# Editing a minibinder against Pontibacillus flagellar protein FliT

Target sequence: MSQVQKLHEVTSQLYELIQEEPKTEDREEIIEKVNDLLDKREVLLQDIQGPYSEEEKQLGKEIVHMDQYVQERTNALMKQVKMDIARTKKQKSSNQKYTNPYQNVSNYDGMFMDQKK

Starting binder: QEEEIEELMEMLETMEKEMKMMEKMEEIMLEKVGEDDFEGILRIRARVQNKEQQAILKLLEMVKKLLKQ

The structures and effects described here are a model's predictions, unverified by experiment.

## Leucine in place of Ile5, tyrosine in place of Phe38, threonine in place of Leu59, alanine in place of Leu66

On the binder's first helix, Ile5 rests against target Thr88, Lys89 and Lys92. On its second, Phe38 meets target Val4, Tyr52 and Gly60, Leu59 grazes Val81, and Leu66 touches Thr88.

This candidate is predicted to bind far more weakly than the parent sequence, here the starting binder. The model cannot place it reliably, and no single edit can be blamed.

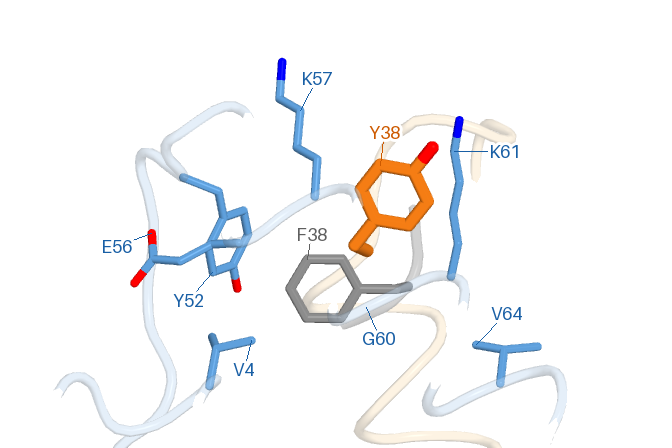
Tyrosine in place of Phe38 near target Val4, Tyr52 and Gly60, with the old side chain gray, the new one orange and target residues blue. Here and below, any dashes link polar atoms that lie close in one sampled model; the discussion ignores those that don't recur across predictions.

## Tryptophan in place of Leu12, tryptophan in place of Ala46

Binder Leu12 lies against target Met78 and Lys82, while Ala46, on the second helix, only brushes target Arg41 and Leu45.

The pair seems to matter little for predicted binding. Trp12 adds target Val81, and Trp46 reaches target Leu7, Arg41, Leu45 and Ile63 and hydrogen-bonds to Asp67. However, the binder shifts and loses contacts elsewhere, which may cancel the gains. Neither edit is kept.

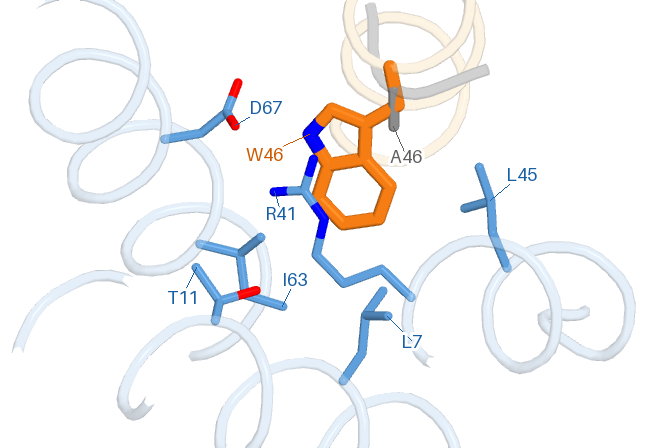
Tryptophan in place of Ala46, with target Leu7, Arg41, Leu45, Ile63 and Asp67.

## Glycine in place of Arg47

Arg47, on the binder's second helix, makes no lasting contact with the target.

The modelled interface is plausibly as stable as before. Gly47 skims target Leu45, and nearby binder residues gain some packing. The arginine appears dispensable here, but the edit is not adopted.

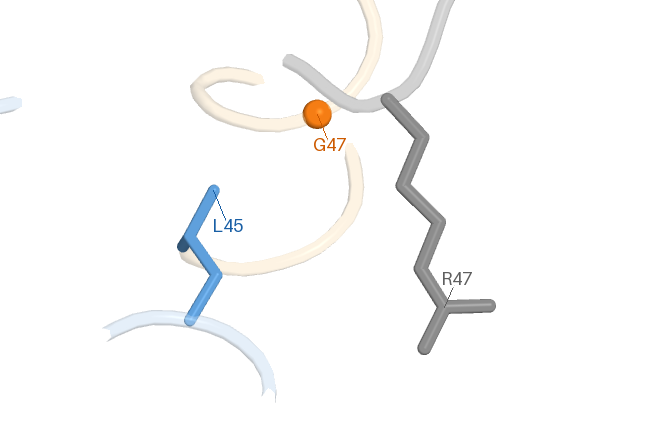
Glycine in place of Arg47, beside target Leu45.

## Tryptophan in place of Arg43

Arg43, on the binder's second helix, hydrogen-bonds to the backbone of target Leu45 and Ile48.

With this edit, the parent sequence is predicted to remain by far the better binder. No dependable binding arrangement emerges. A rigid indole probably cannot reproduce the bonds that arginine's long arm offers to backbone carbonyls.

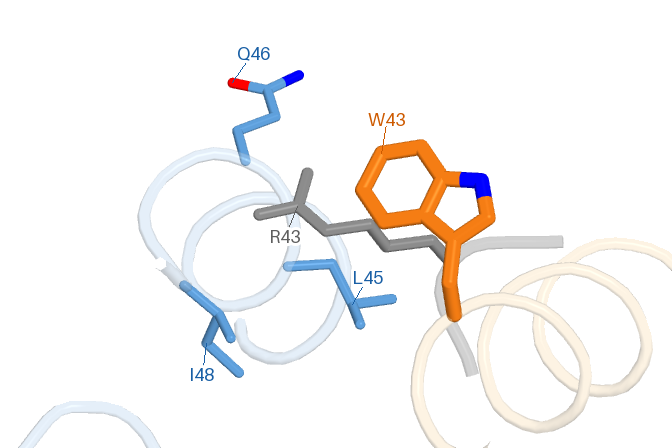
Tryptophan in place of Arg43, with target Leu45, Gln46 and Ile48.

## Serine in place of Gln1, leucine in place of Phe38, glutamine in place of Arg43, phenylalanine in place of Glu61

Gln1, at the binder's tip, hydrogen-bonds to target Lys92. Binder Phe38 sits against target Val4, Tyr52 and Gly60, Arg43 bonds to the target backbone, and Glu61 lies near the like-charged target Glu28.

Against the parent sequence, this candidate is expected to bind much more weakly, and its position is uncertain. Losing Arg43 is a plausible cause, though the other edits could contribute.

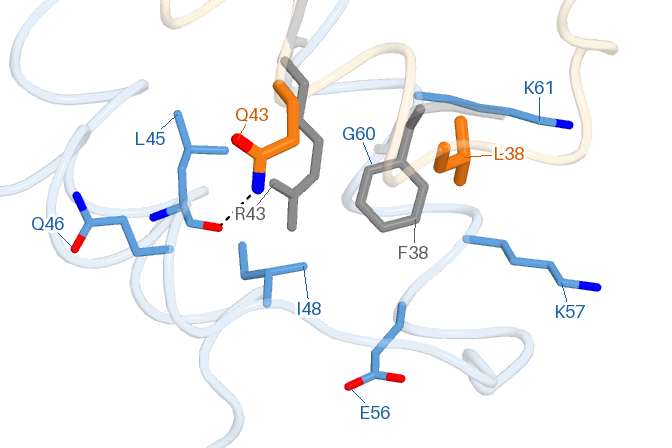
Leucine in place of Phe38 and glutamine in place of Arg43, with target Leu45, Ile48 and Gly60.

## Methionine in place of Leu12, glutamate in place of Arg45, aspartate in place of Leu59, aspartate in place of Leu60

Binder Leu12 touches target Met78 and Lys82, and Arg45 forms a salt bridge with target Asp67 while leaning on Gln68. Binder Leu60 contacts target Val81, which Leu59 grazes.

The combination seems to hurt predicted binding badly, leaving no credible docked structure. Glu45 would face another acid, and the aspartates would bring charge to a nonpolar patch. Either could be responsible.

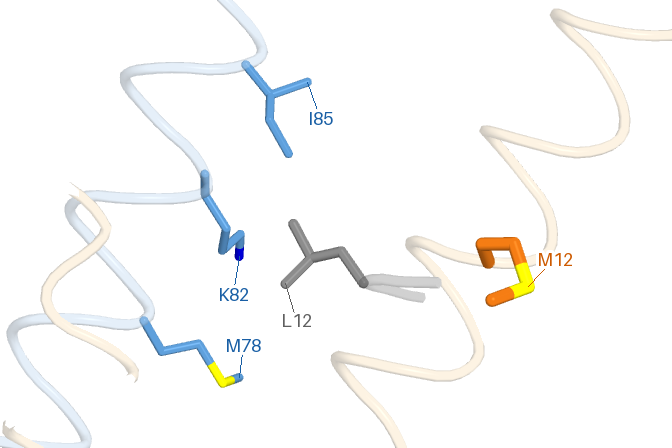
Methionine in place of Leu12, laid onto the earlier design's pose, with target Met78, Lys82 and Ile85.

## Leucine in place of Gln1, valine in place of Glu61

Binder Gln1 hydrogen-bonds to target Lys92, and Glu61 sits close to target Glu28.

The predicted interface is plausibly about as stable as the parent's. Leu1 has no regular partner, Val61 just reaches target Glu28, and the binder shifts, shedding some first-helix packing. Relief of charge repulsion may offset those losses. The parent sequence stays.

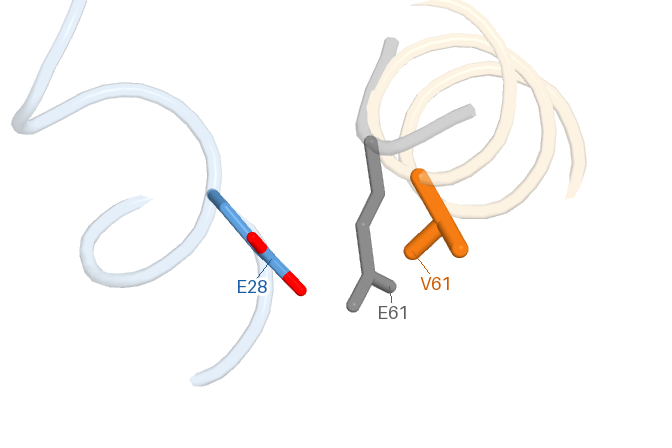
Valine in place of Glu61 near target Glu28, with the old binder laid onto the new pose.

## Lysine in place of Leu12, serine in place of Gln49

Binder Leu12 rests on target Met78 and Lys82. Gln49, midway along the second helix, lies against target Gln71.

With these edits, the parent sequence is predicted to be outperformed as a binder, and both are carried forward. Lys12 meets target Ile85, while Ser49 lightly touches Arg41, Asp67 and Gln71. Binder Gln53 gains a hydrogen bond to target Thr74, and binder Leu67 reaches target Arg87. A smaller residue at 49 may let the helix settle, but the edits' contributions cannot be separated.

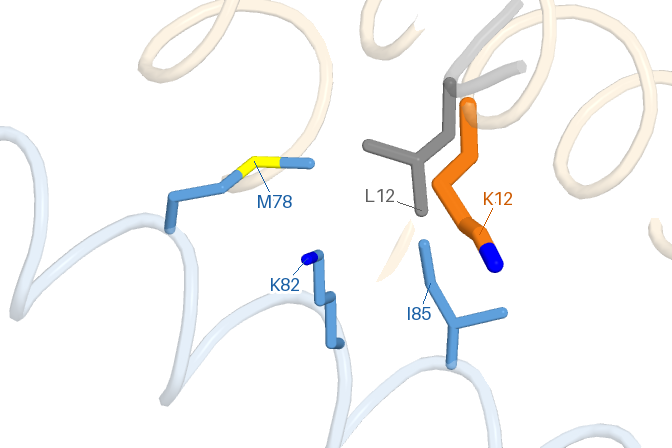
Lysine in place of Leu12, with target Met78, Lys82 and Ile85.

## Leucine in place of Glu16

Glu16, on the binder's first helix, touches target Met78 and forms a salt bridge with Lys82.

This candidate is predicted to bind more tightly and becomes the parent sequence. Leu16 lies along target Lys82, while the salt bridge and Gln53's new hydrogen bond disappear. The contacts do not explain the gain, though exposed salt bridges are often worth little and leucine favors a helix.

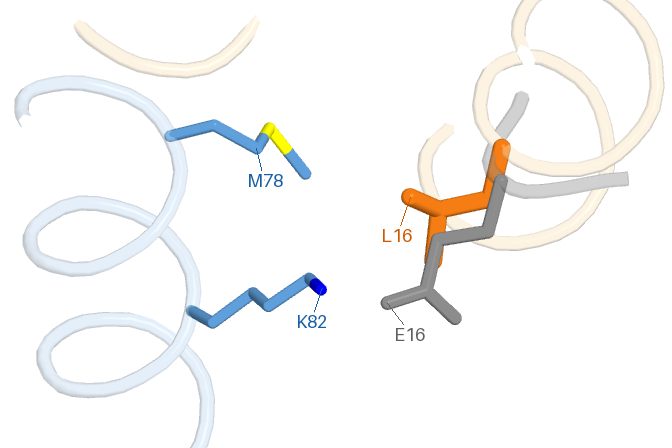
Leucine in place of Glu16, with target Met78 and Lys82.

## Leucine in place of Phe38

Binder Phe38 nestles against target Val4, Tyr52 and Gly60.

This edit seems to hurt predicted binding severely, and the model finds no convincing placement. In this parent sequence, the smaller leucine may be unable to make up for the ring's broad contact.

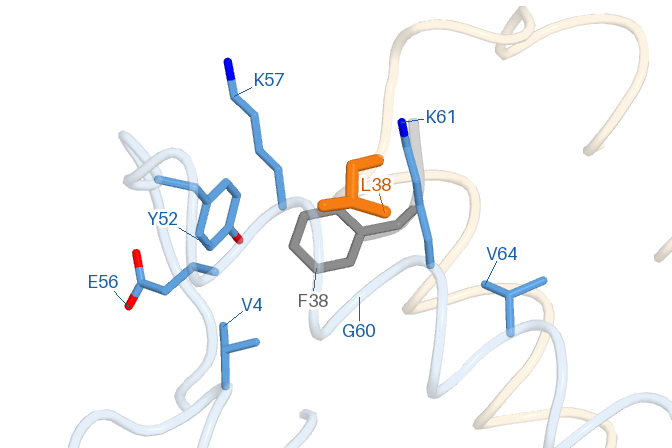
Leucine in place of Phe38, with target Val4, Tyr52 and Gly60.

## Glutamine in place of Glu26, phenylalanine in place of Leu57

Glu26, on the binder's first helix, brushes target Gln71. Leu57, on the second, contacts target Ile31.

The resulting interface is plausibly far less stable in the model. Gln26 hydrogen-bonds to target Gln71 and Phe57 reaches both Ile31 and Val34, but the binder moves and its Glu39 loses contact with target Ile48. The bulkier ring may force that shift, although the contacts alone do not account for so large a drop.

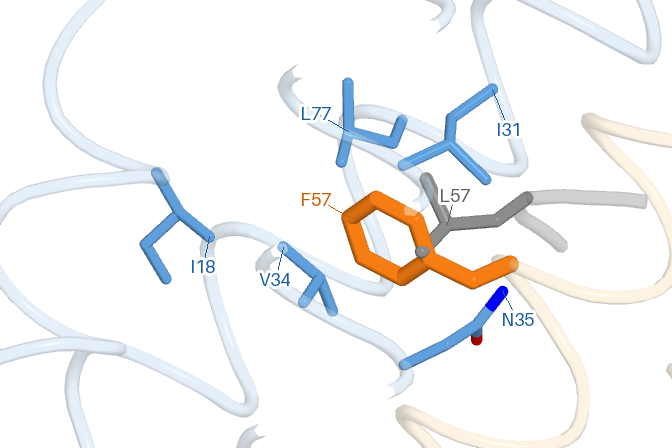
Phenylalanine in place of Leu57, with target Ile31, Val34 and Asn35.

## Lysine in place of Leu8, arginine in place of Gln54

Neither Leu8, on the binder's first helix, nor Gln54, on its second, touches the target consistently in this parent sequence.

The parent is expected to remain much the better binder, and the candidate has no well-defined bound position. Lost contacts cannot explain this. Leu8 might support the binder's own fold, or the added positive charge might be unwelcome.

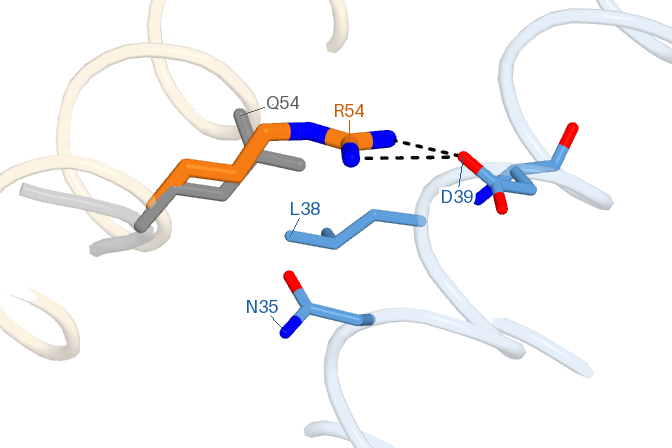
Arginine in place of Gln54, with target Asn35, Leu38 and Asp39.

## Leucine in place of Phe38, arginine in place of Glu39, leucine in place of Ala46, valine in place of Ile56

All four sit on the binder's second helix. Phe38 meets target Val4, Tyr52 and Gly60, and Glu39 touches target Ile48 and hydrogen-bonds to Tyr52. Ala46 grazes target Arg41 and Leu45, and Ile56 contacts Thr74 and Met78.

This candidate is predicted to bind more tightly, and all four edits enter the parent sequence. Leu38 retains target Tyr52 and Gly60, and Arg39 bonds to the backbone of Ile48. Leu46 fills the space among target Leu7, Arg41, Leu45, Ile63 and Asp67, while Val56 adds Leu77.

Leucine at 38 fares very poorly alone, so its companions probably compensate, perhaps by anchoring the same end of the helix. None can be credited individually.

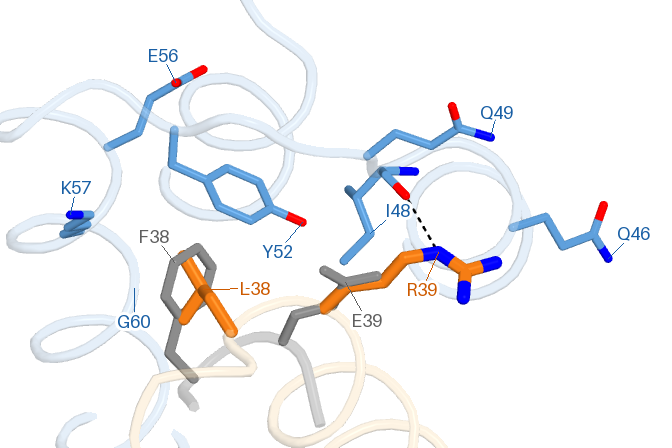
Leucine in place of Phe38 and arginine in place of Glu39, with target Ile48, Tyr52 and Gly60.

## Lysine in place of Arg43, arginine in place of Lys64

Binder Arg43 lies against target Leu45 and bonds to its backbone. Lys64, late in the second helix, touches target Arg27 and forms a salt bridge with Asp84.

These swaps seem to hurt predicted binding greatly. Lys43 still touches Leu45 and Arg64 still touches Arg27, but the hydrogen bond and salt bridge are gone. Charge is unchanged, so side-chain geometry probably matters at one or both sites.

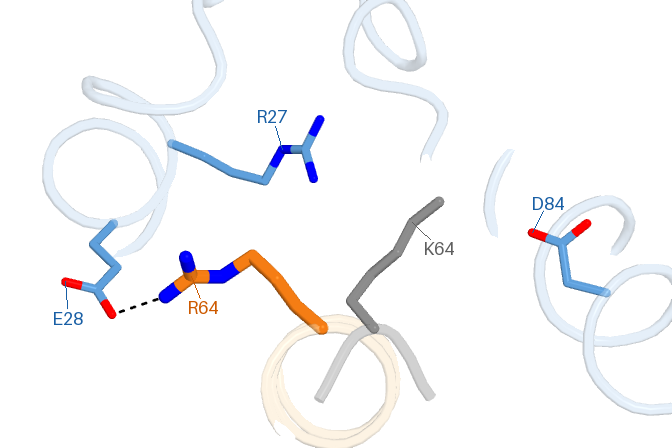
Arginine in place of Lys64, with target Arg27, Glu28 and Asp84.

## Leucine in place of Glu2, tyrosine in place of Arg45

Glu2, at the start of the binder's first helix, forms a salt bridge with target Lys92. Binder Arg45 now rests on target Val64.

The predicted interface is plausibly much less stable, with no trustworthy arrangement of the two proteins. Losing the salt bridge, or the positive charge near target Asp67, could be the reason.

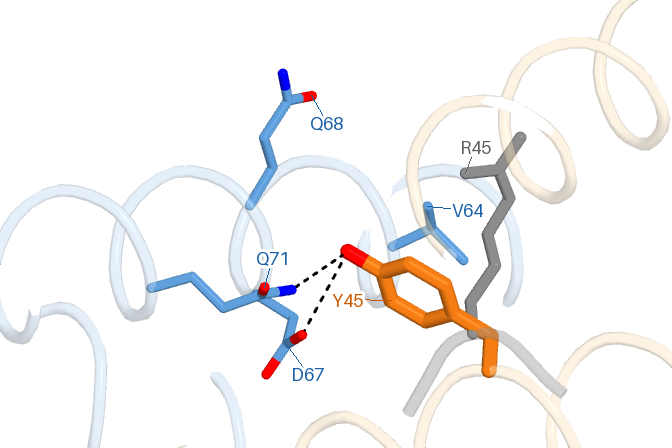
Tyrosine in place of Arg45, with target Val64, Asp67, Gln68 and Gln71.

## Isoleucine in place of Met9, aspartate in place of Glu61, alanine in place of Val63, phenylalanine in place of Lys64

Binder Met9 touches target Lys89, Glu61 touches Ile31, and Val63 lies against Asp84 and Ile85. Binder Lys64 meets target Arg27 and pairs with Asp84.

The parent sequence is predicted to stay the better binder by a wide margin. Ile9 and Ala63 make only glancing contacts, and Asp61 sits near the like-charged target Glu28. Phe64 reaches target Arg27, Ile31 and Val81 but cannot form the salt bridge. Looser packing and poorer charge pairing may both contribute.

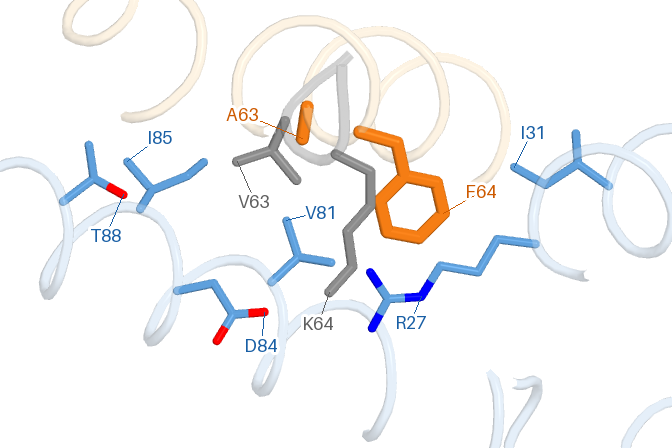
Phenylalanine in place of Lys64 and alanine in place of Val63, with target Arg27, Val81, Asp84 and Ile85.

## Asparagine in place of Ile5, tyrosine in place of Arg47, threonine in place of Ser49, valine in place of Gln53

Binder Ile5 touches target Thr88, and Arg47 now forms a salt bridge with Glu42. Ser49 hydrogen-bonds to target Asp67 and touches Gln71, while Gln53 contacts target Leu38, Val70 and Thr74.

Candidate and parent sequence are predicted to bind about equally. Asn5 bonds to the backbone of target Thr88, and Tyr47 finds no stable partner. Thr49 keeps the bond to Asp67 and picks up Val70, which Val53 gives up. These exchanges seem to balance, and the edits are not kept.

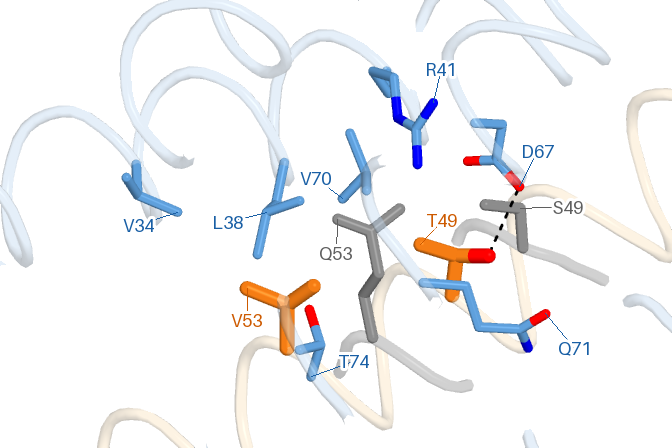
Valine in place of Gln53 and threonine in place of Ser49, with target Leu38, Asp67, Val70 and Thr74.

## The resulting design

The best design carries Lys12, Leu16, Leu38, Arg39, Leu46, Ser49 and Val56. It is predicted to bind far better than the starting binder, with a confidently modelled interface.

Final sequence: QEEEIEELMEMKETMLKEMKMMEKMEEIMLEKVGEDDLRGILRIRLRVSNKEQQAVLKLLEMVKKLLKQ

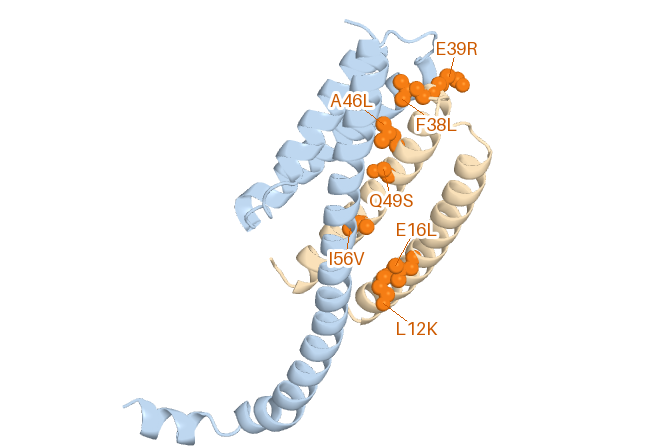
The final complex, with the target pale blue, the binder pale orange and side chains that differ from the start as orange spheres.

## What FliT wants from a binder

The predictions favor an interface carried mainly by the binder's second helix. Its leucines at 42 and 46 cover the patch around target Leu7, Leu45, Ile48 and Ile63. Aliphatic side chains at 56, 57, 60 and 63 follow target Ile31, Val34, Leu77, Met78, Val81 and Ile85. Position 38 suits phenylalanine, with leucine favored only alongside Arg39, Leu46 and Val56. On the first helix, Leu16 is preferred to glutamate beside target Lys82, and Lys12 is favored together with Ser49.

Among polar residues, the predictions favor arginines at 39 and 43 for the target backbone at Ile48 and Leu45, a small hydroxyl side chain at 49 for Asp67, and lysine at 64 for Asp84. Position 47 appears tolerant.

Every candidate replacing Arg43, Arg45 or Lys64 is predicted to bind much more weakly, although only Arg43 is changed alone. The predictions also argue against acids at 59 and 60 and a bulky ring at 57, again from combined edits, and against assuming that extra contacts mean tighter binding.